Nanobody variants against a winged helix-turn-helix domain-containing protein

Target, a winged helix-turn-helix domain-containing protein from Gammaproteobacteria (possibly one domain of it): MKILLVEDDAMLGASLKAALEKDYHTVDWENRGDKVNQRLPGGAYDLLILDLGLPGKDGMSILTEARRAGQVLPVLILTARDSLDDRVRGLDAGADDYLLKPFDLEELSARIRALGRRRTTQAATTLSHGALSLEPATGIVRFAGKAISLSRREFMLLEVLVKRPGQIFTRQQLEESLYGWDDDIGSNTVEVHVHHLRKKLDNRVITTVRGLGYRLGDAL

Starting nanobody, numbered sequentially along the chain: EVQLQASGGGLVQPGGSLRLSCAASGIVSSINRVSWYRQAPGKQREVVATITDGGLALYQDSVEGRFTISRDMAKNTVYLQMNSLKPEDTAVYFCNAYTLMPEPKEYWGQGTQVTVSS

The two are predicted to dock like this:
Amino acid sequence: MKILLVEDDAMLGASLKAALEKDYHTVDWENRGDKVNQRLPGGAYDLLILDLGLPGKDGMSILTEARRAGQVLPVLILTARDSLDDRVRGLDAGADDYLLKPFDLEELSARIRALGRRRTTQAATTLSHGALSLEPATGIVRFAGKAISLSRREFMLLEVLVKRPGQIFTRQQLEESLYGWDDDIGSNTVEVHVHHLRKKLDNRVITTVRGLGYRLGDAL
Amino acid sequence: EVQLQASGGGLVQPGGSLRLSCAASGIVSSINRVSWYRQAPGKQREVVATITDGGLALYQDSVEGRFTISRDMAKNTVYLQMNSLKPEDTAVYFCNAYTLMPEPKEYWGQGTQVTVSS
């Protein structure tokens, strides 16, 4: 998923970003509350993780404004405040769940998975298309029954395509899904990842749509 | 245009149990959550349990493990099962509903007295 993480604590924010990226998410980390509602329009994010204890703009106000502006994305609030009053105020502002600080990363991952299930009518543990199967929770990939080792970026690119078969993704859309604003792409372009996926799996796994972008191959 | 009717209070000995009911009527499909609040004499009203329209149940630390909030969707009723009652649970209990749309609004039921005394 693409996640907007709003956390002003430098150590916690860095730790959360690293842990979420290890779990195959793309994370944009914002440390200012007053920037959050500028970043949500356009449907760029699948999840908002919002610390309520931000300097400047109150986290409750941020969430209320987002919901009243029509934002429907899942919101997980992080809070050191354990009173039920504070949690009810967060829920009334439009949060979908909360997580008390301090927390372990396994608990965070469980909350994120639960929020993903509430957005769909099914729990997706394996993504399949023809001879291809992916397990997002483990990073396991199989093609024609054989386990295939992919890099993190290769797996994430393939997952984006498999989730929406037949959709054409522009290079820019794929870059936004794979890389946060703090990432240095360098020589790790989308084209390089597509090349490696074709080499590791099959030339037909990804279709280049000339002048438009990429989609999942039809003849898998 | 939500109406709430709370009932089930009473006098009980320490260690006893009571079940409160909050029946909702009117435009009940707009309710985002139902909460139980309590107010002891001389104290501010405080929330003790909440259940959301998605089924998430939350509790104040002092009642967690002893109180259970639940709902019956067919009856549009939210229950608070109160077990292992203590004298400090003595209060007037209120149910409260929240709607976000078309604009944020809270609705309150009338209070029901719970007294825990030996």

All structures and effects on binding described here come from computation, with no experimental measurement.

Mutant 1. R33W changes Arg33 in CDR1, which forms a salt bridge with target Asp92. Computed binding goes down relative to the starting design, which remains the parent. The mutant has no reliably predicted binding position, so its contacts cannot be read. Tryptophan is bulky and neutral, and the lost charge pair is a likely cause.

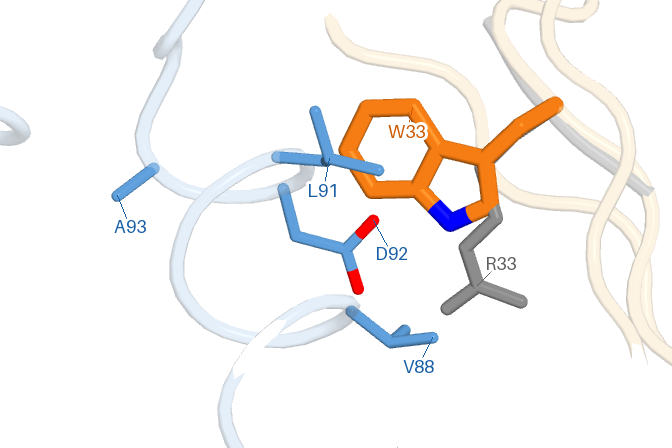
R33W overlaid on the parent's pose near target Val88, Leu91 and Asp92, with the old side chain gray, the new one orange and target residues blue. Only one of the repeated predictions is pictured each time, with dashes for its possible hydrogen bonds; the discussion ignores those that don't recur across predictions.

Mutant 2. R33K + L58N + Y98Q alters all three CDRs. Arg33 pairs with target Asp92, Leu58 rests against target Leu84, Arg87 and Tyr98, and the binder's own Tyr98 lies on Asp92 and hydrogen bonds to its backbone. The combination ranks lower and is dropped. Its placement on the target is uncertain, and the loss cannot be assigned to one change.

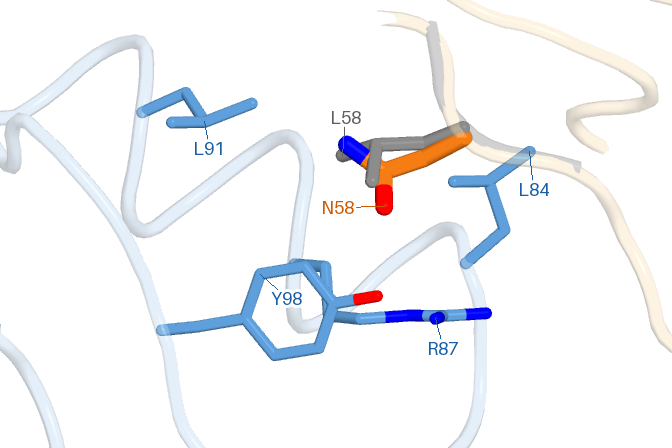
L58N overlaid on the parent's pose, with target Leu84, Arg87, Leu91 and Tyr98.

Mutant 3. Y98H acts alone on the CDR3 tyrosine that covers target Asp92 and bonds to its backbone. Computed binding falls, and the parent stays. No dependable complex emerges. Histidine's smaller, more polar ring may cover this part of the target helix less well.

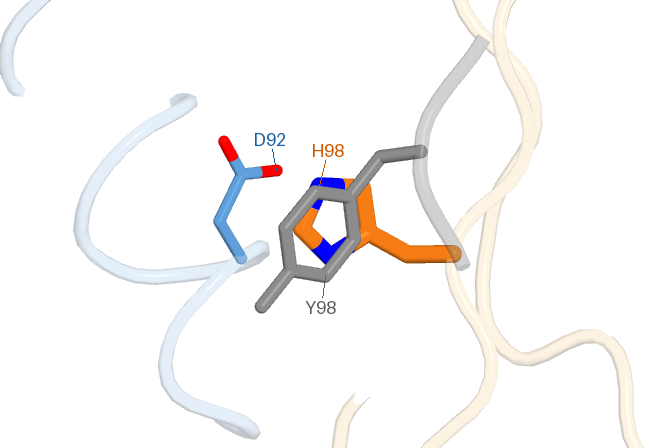
Y98H beside target Asp92.

Mutant 4. S29D + Y98L + M101G replaces the same binder tyrosine on target Asp92, along with Ser29 in CDR1 and Met101 in CDR3, neither of which has a lasting contact. This mutant ranks below the parent and is set aside. Its binding mode is unresolved. Losing the ring at 98 is a plausible cause, though the added charge or a more flexible CDR3 could contribute.

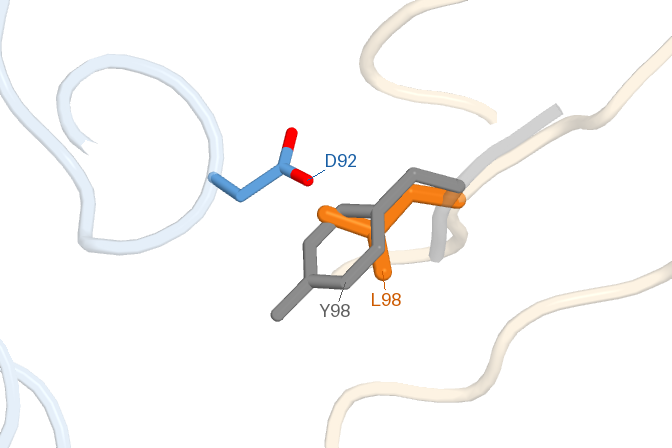
Y98L beside target Asp92.

Mutant 5. L56M + Y59K + P104E changes CDR2 and CDR3. Leu56 grazes target Leu91, Asp96 and Asp97, Tyr59 makes a backbone hydrogen bond to target Arg87, and Pro104 sits against target Arg68. Computed binding goes down, so none of the changes is kept. The model cannot place the nanobody with confidence, leaving no contacts to explain the loss.

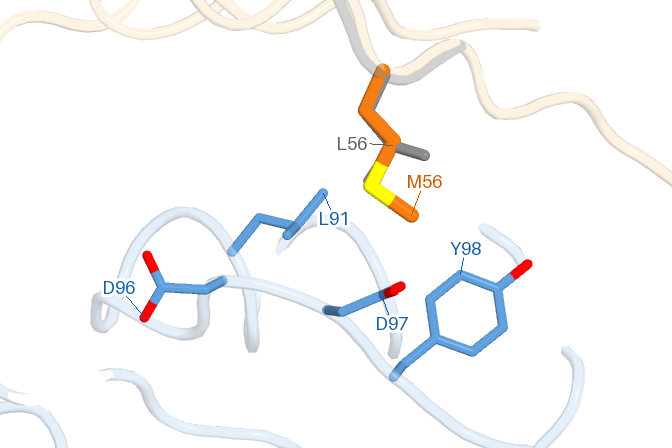
L56M overlaid on the parent's pose, with target Leu91, Asp96, Asp97 and Tyr98.

Mutant 6. R33K, now by itself, puts another positive side chain in place of the arginine paired with target Asp92. It ranks lower and is discarded. The predicted arrangement is again unreliable. Charge alone seems insufficient here: arginine's longer reach and flat guanidinium group, which can bond to both oxygens of a carboxylate, probably matter.

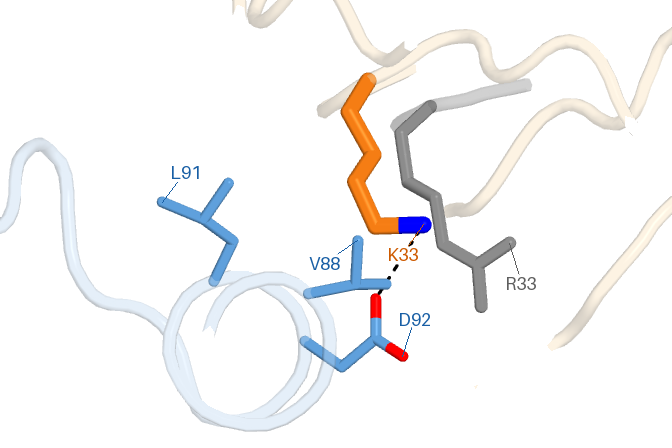
R33K near target Val88, Leu91 and Asp92.

Mutant 7. In R33Y + S35R + Y59F, the binder residues replaced are Arg33, the partner of target Asp92; Ser35, which brushes target Val88; and Tyr59, whose backbone bonds to target Arg87. Computed binding drops and the parent is unchanged. No trustworthy pose results. Removing Arg33 may be enough to explain this, and an arginine at 35 evidently does not rescue the combination.

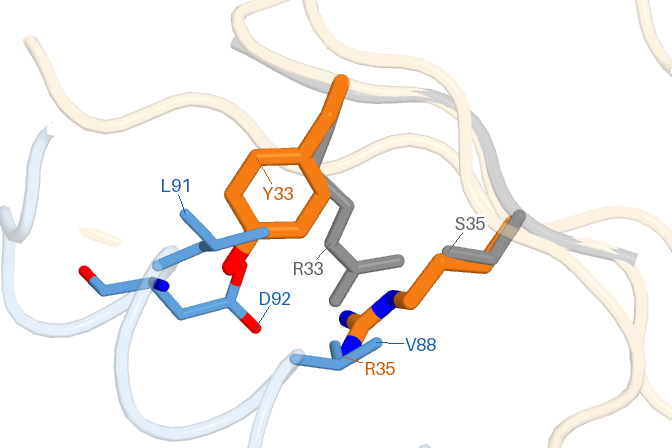
R33Y and S35R overlaid on the parent's pose, with target Val88, Leu91 and Asp92.

Mutant 8. L58D changes the CDR2 leucine lying against target Leu84, Arg87 and Tyr98. Computed binding goes up, and this mutant becomes the parent. Asp58 still touches Leu84 and Tyr98, and adds a salt bridge with Arg87 and a hydrogen bond to that target tyrosine. An unfavorable approach of binder Asp61 to target Asp82 also disappears. The gain probably comes from supplying a partner to polar groups that leucine could only lean on.

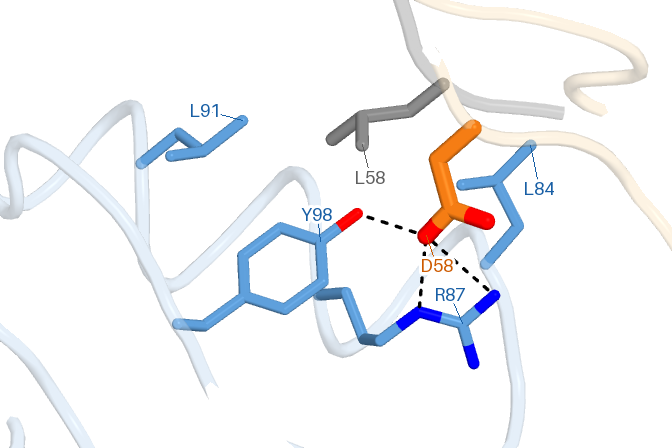
L58D among target Leu84, Arg87, Leu91 and Tyr98.

Mutant 9. R33L replaces an arginine that, in the new parent, lies against target Val88 as well as pairing with Asp92. The mutant ranks far lower and is not kept. It has no well-defined position on the target. Leucine could in principle suit Val88, but offers nothing to the carboxylate, which again suggests that the arginine's head group is important.

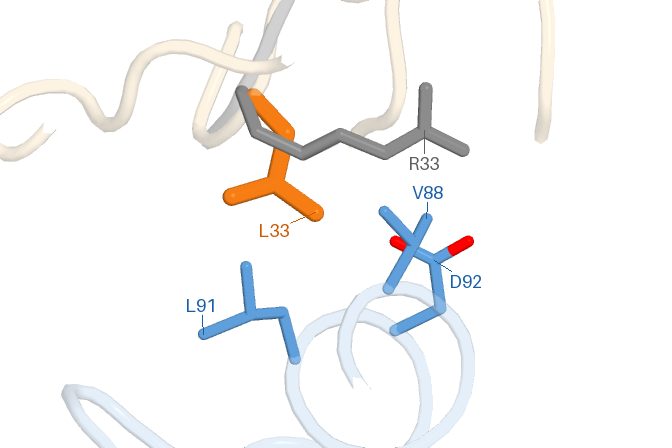
R33L overlaid on the parent's pose, with target Val88, Leu91 and Asp92.

Mutant 10. G54W adds a large side chain in CDR2, where glycine only skims target Arg118. It ranks higher and takes over as the parent. Trp54 lies against target Asp96 and Arg118 and hydrogen bonds to the Asp96 backbone. Elsewhere, binder Tyr59 regains its backbone bond to target Arg87, while binder Asp53 loses a salt bridge with Arg118. The broad indole likely covers enough previously unused surface to outweigh that loss.

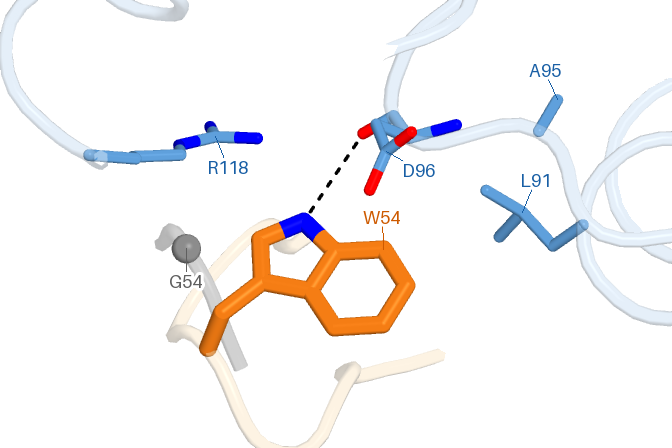
G54W near target Leu91, Ala95, Asp96 and Arg118.

Mutant 11. T52Y + W54R + Y98H changes Thr52, which sits on target Leu91; Trp54, on target Asp96 and Arg118; and binder Tyr98, on target Asp92. Computed binding goes down sharply, and the parent stands. The complex is too uncertain to give contacts. Tyr52 might crowd Leu91, Arg54 might repel Arg118, and His98 was already unfavorable alone, but their shares cannot be separated.

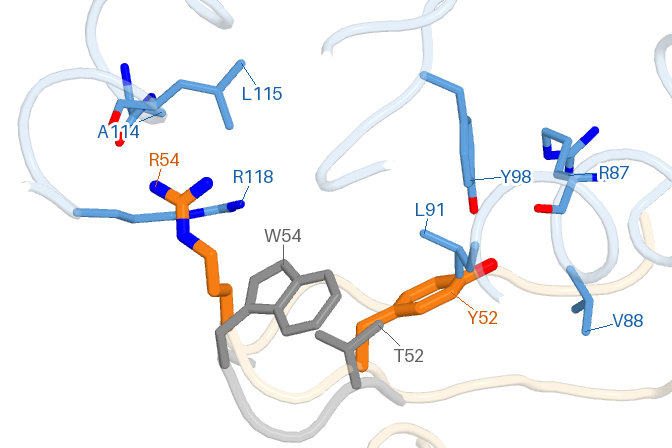
W54R and T52Y overlaid on the parent's pose, with target residues including Arg87, Val88, Leu91 and Arg118.

Mutant 12. N32R + Y98F + M101Y involves CDR1 and CDR3. Asn32 makes slight contact with target Leu91, binder Tyr98 lies on target Asp92, and Met101 has no consistent partner. Computed binding rises, and all three changes pass into the new parent. Arg32 forms a salt bridge with target Asp96, rests on Gly94 and hydrogen bonds to the backbones of Leu91, Gly94 and Ala95, although it also comes near the positive Arg67 and Arg118. Phe98 stays on Asp92, and Tyr101 lightly touches target Arg67 and Gln71. Arginine suits the carbonyls exposed where a helix turns into a loop and may drive the gain, but no mutant isolates it.

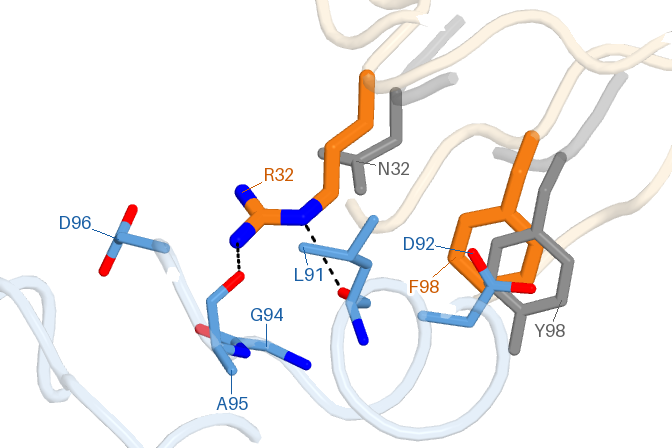
N32R and Y98F with target Leu91, Asp92, Gly94, Ala95 and Asp96.

Mutant 13. S30T adds a methyl group to a CDR1 serine with no persistent target contact. The mutant ranks about level with the parent, which is retained. Thr30 also finds no partner, consistent with a position outside the interface.

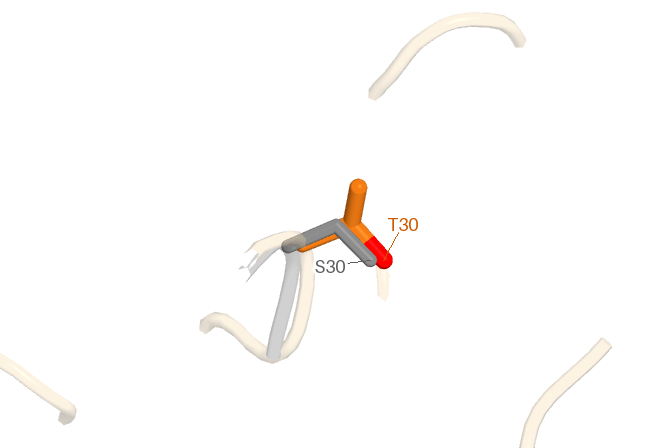
S30T, with no target residue near enough to be drawn.

Mutant 14. D58V replaces the aspartate that pairs with target Arg87, hydrogen bonds to target Tyr98 and touches Leu84. Computed binding goes down by a large margin, so Asp58 stays. Valine still contacts Leu84 and Tyr98 but makes neither polar bond. New contacts of binder Trp54 with target Leu91, and of binder Leu100 with target Arg67, do not compensate. Together with L58D, this suggests that the site rewards a carboxylate over hydrophobic contact alone.

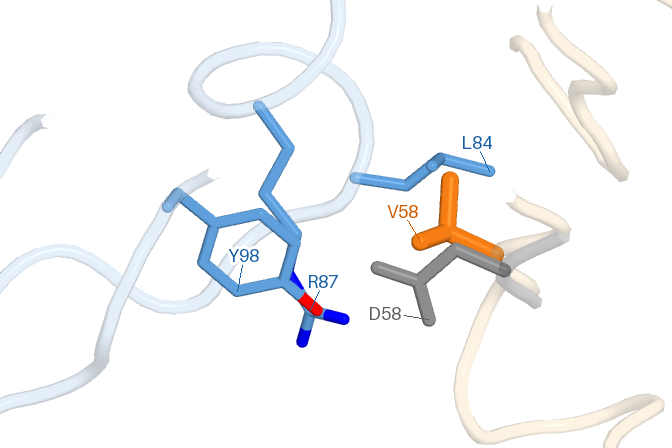
D58V with target Leu84, Arg87 and Tyr98.

Mutant 15. R32K + W54G + Y101F changes Arg32, bonded to target Asp96 and the nearby backbone; Trp54, on target Asp96 and Arg118; and Tyr101, just reaching target Arg67 and Gln71. It ranks lower and is not carried forward. Lys32 keeps the salt bridge and avoids the nearby positive charges, but loses the backbone bonds, and Gly54 hardly reaches Arg118. Phe101 settles against Arg67 and binder Leu100 against target Gly94, while binder Leu56 leaves target Asp97. The losses at 32 and 54 could both contribute.

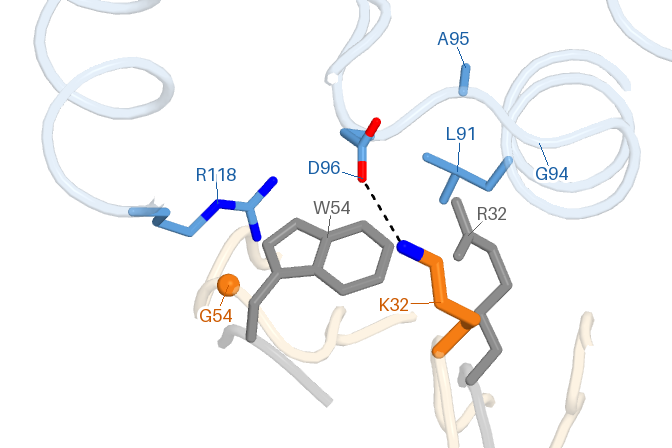
R32K and W54G with target Leu91, Gly94, Ala95, Asp96 and Arg118.

Mutant 16. V28T + W54G + Y101L replaces Val28, which has no stable contact, along with Trp54 on target Asp96 and Arg118, and Tyr101 at the edge of target Arg67 and Gln71. Computed binding declines, and the parent holds. Thr28 and Leu101 have no regular partners, and Gly54 only grazes Arg118. Binder Asp53 recovers its salt bridge with Arg118, but Arg32 loses its bond to target Leu91 and its packing against Gly94, and Leu56 again leaves target Asp97. The missing indole is the likeliest cause.

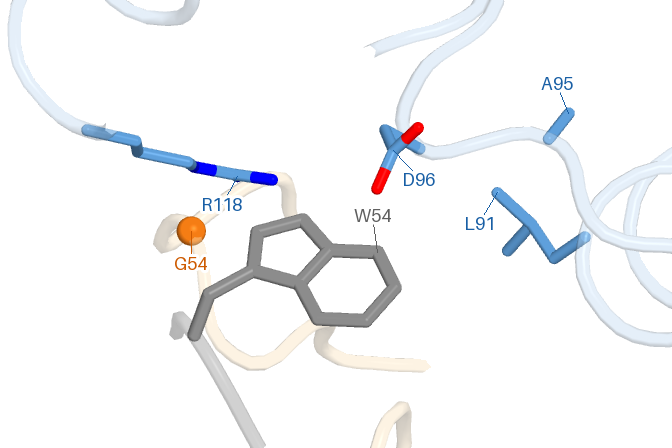
W54G with target Leu91, Ala95, Asp96 and Arg118.

Mutant 17. W54G alone removes the indole that covers target Asp96 and Arg118 and bonds to the Asp96 backbone. The mutant ranks lower, so Trp54 is kept. Glycine retains only a faint contact with Arg118. Binder Asp53 pairs with Arg118 and Leu100 meets target Arg67, but Arg32 again loses the Leu91 bond and the Gly94 packing. Trp54 thus appears to help both directly and by steadying Arg32, and its removal may account for the losses in mutants 15 and 16.

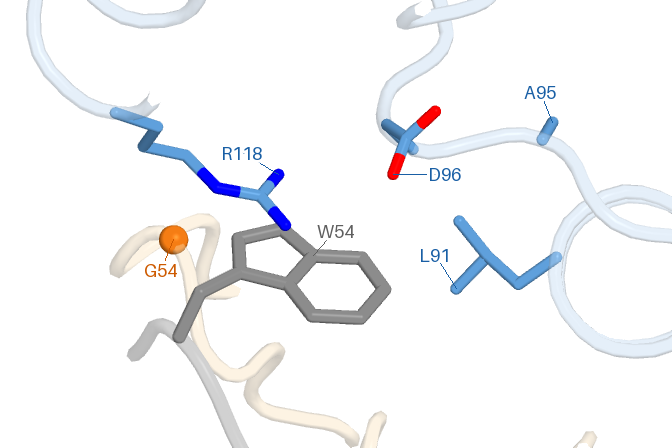
W54G as a single change, near target Leu91, Ala95, Asp96 and Arg118.

Mutant 18. F98K puts a positive side chain in place of the ring lying on target Asp92. Computed binding goes down, and the change is not adopted. Lys98 still touches Asp92 but forms no salt bridge with it. That carboxylate already pairs with binder Arg33, and a flexible lysine probably covers the surface less well than a ring.

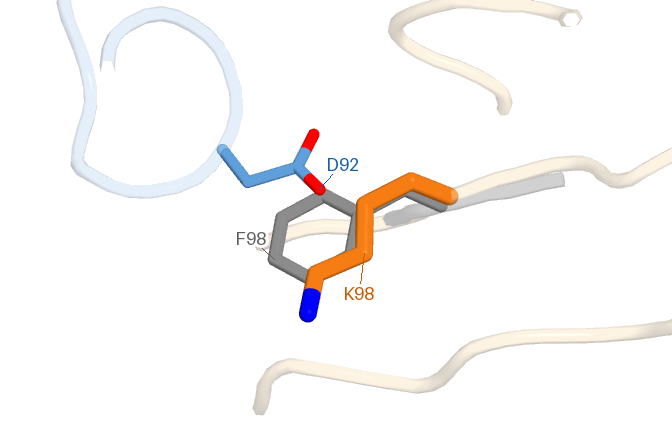
F98K beside target Asp92.

The best design is mutant 12, which carries N32R + G54W + L58D + Y98F + M101Y. It ranks far higher than the starting nanobody, and its interface is predicted with confidence.

Final sequence: EVQLQASGGGLVQPGGSLRLSCAASGIVSSIRRVSWYRQAPGKQREVVATITDWGLADYQDSVEGRFTISRDMAKNTVYLQMNSLKPEDTAVYFCNAFTLYPEPKEYWGQGTQVTVSS

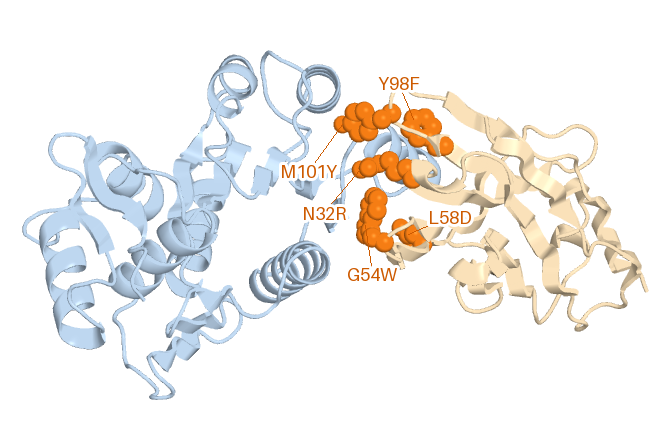
The whole final complex, with the target pale blue, the binder pale orange and the side chains that differ from the start as orange spheres.

The predictions favor a binder that covers the target helix from Leu84 to Asp92 and the loop after it, with matched charges around a nonpolar center. That center is formed by binder Val47, Thr50 and Thr52 against target Leu84, Val88 and Leu91. Around it, they favor arginine at 33 for target Asp92, aspartate at 58 for target Arg87 and Tyr98, and tryptophan at 54 against target Asp96 and Arg118. Binder position 98 does best with phenylalanine or tyrosine over Asp92. Arginine at 32 fits Asp96 and the loop backbone, though it and Tyr101 were only tested alongside other changes.

The predictions disfavor replacing Arg33, even with lysine, as well as a hydrophobic residue at 58, glycine at 54, and histidine or lysine at 98. Swapping serine for threonine at 30 makes little difference. Like charges remain close in the final model, binder Arg32 to target Arg67 and Arg118 and binder Glu106 to target Asp92, and no mutant isolates what they cost.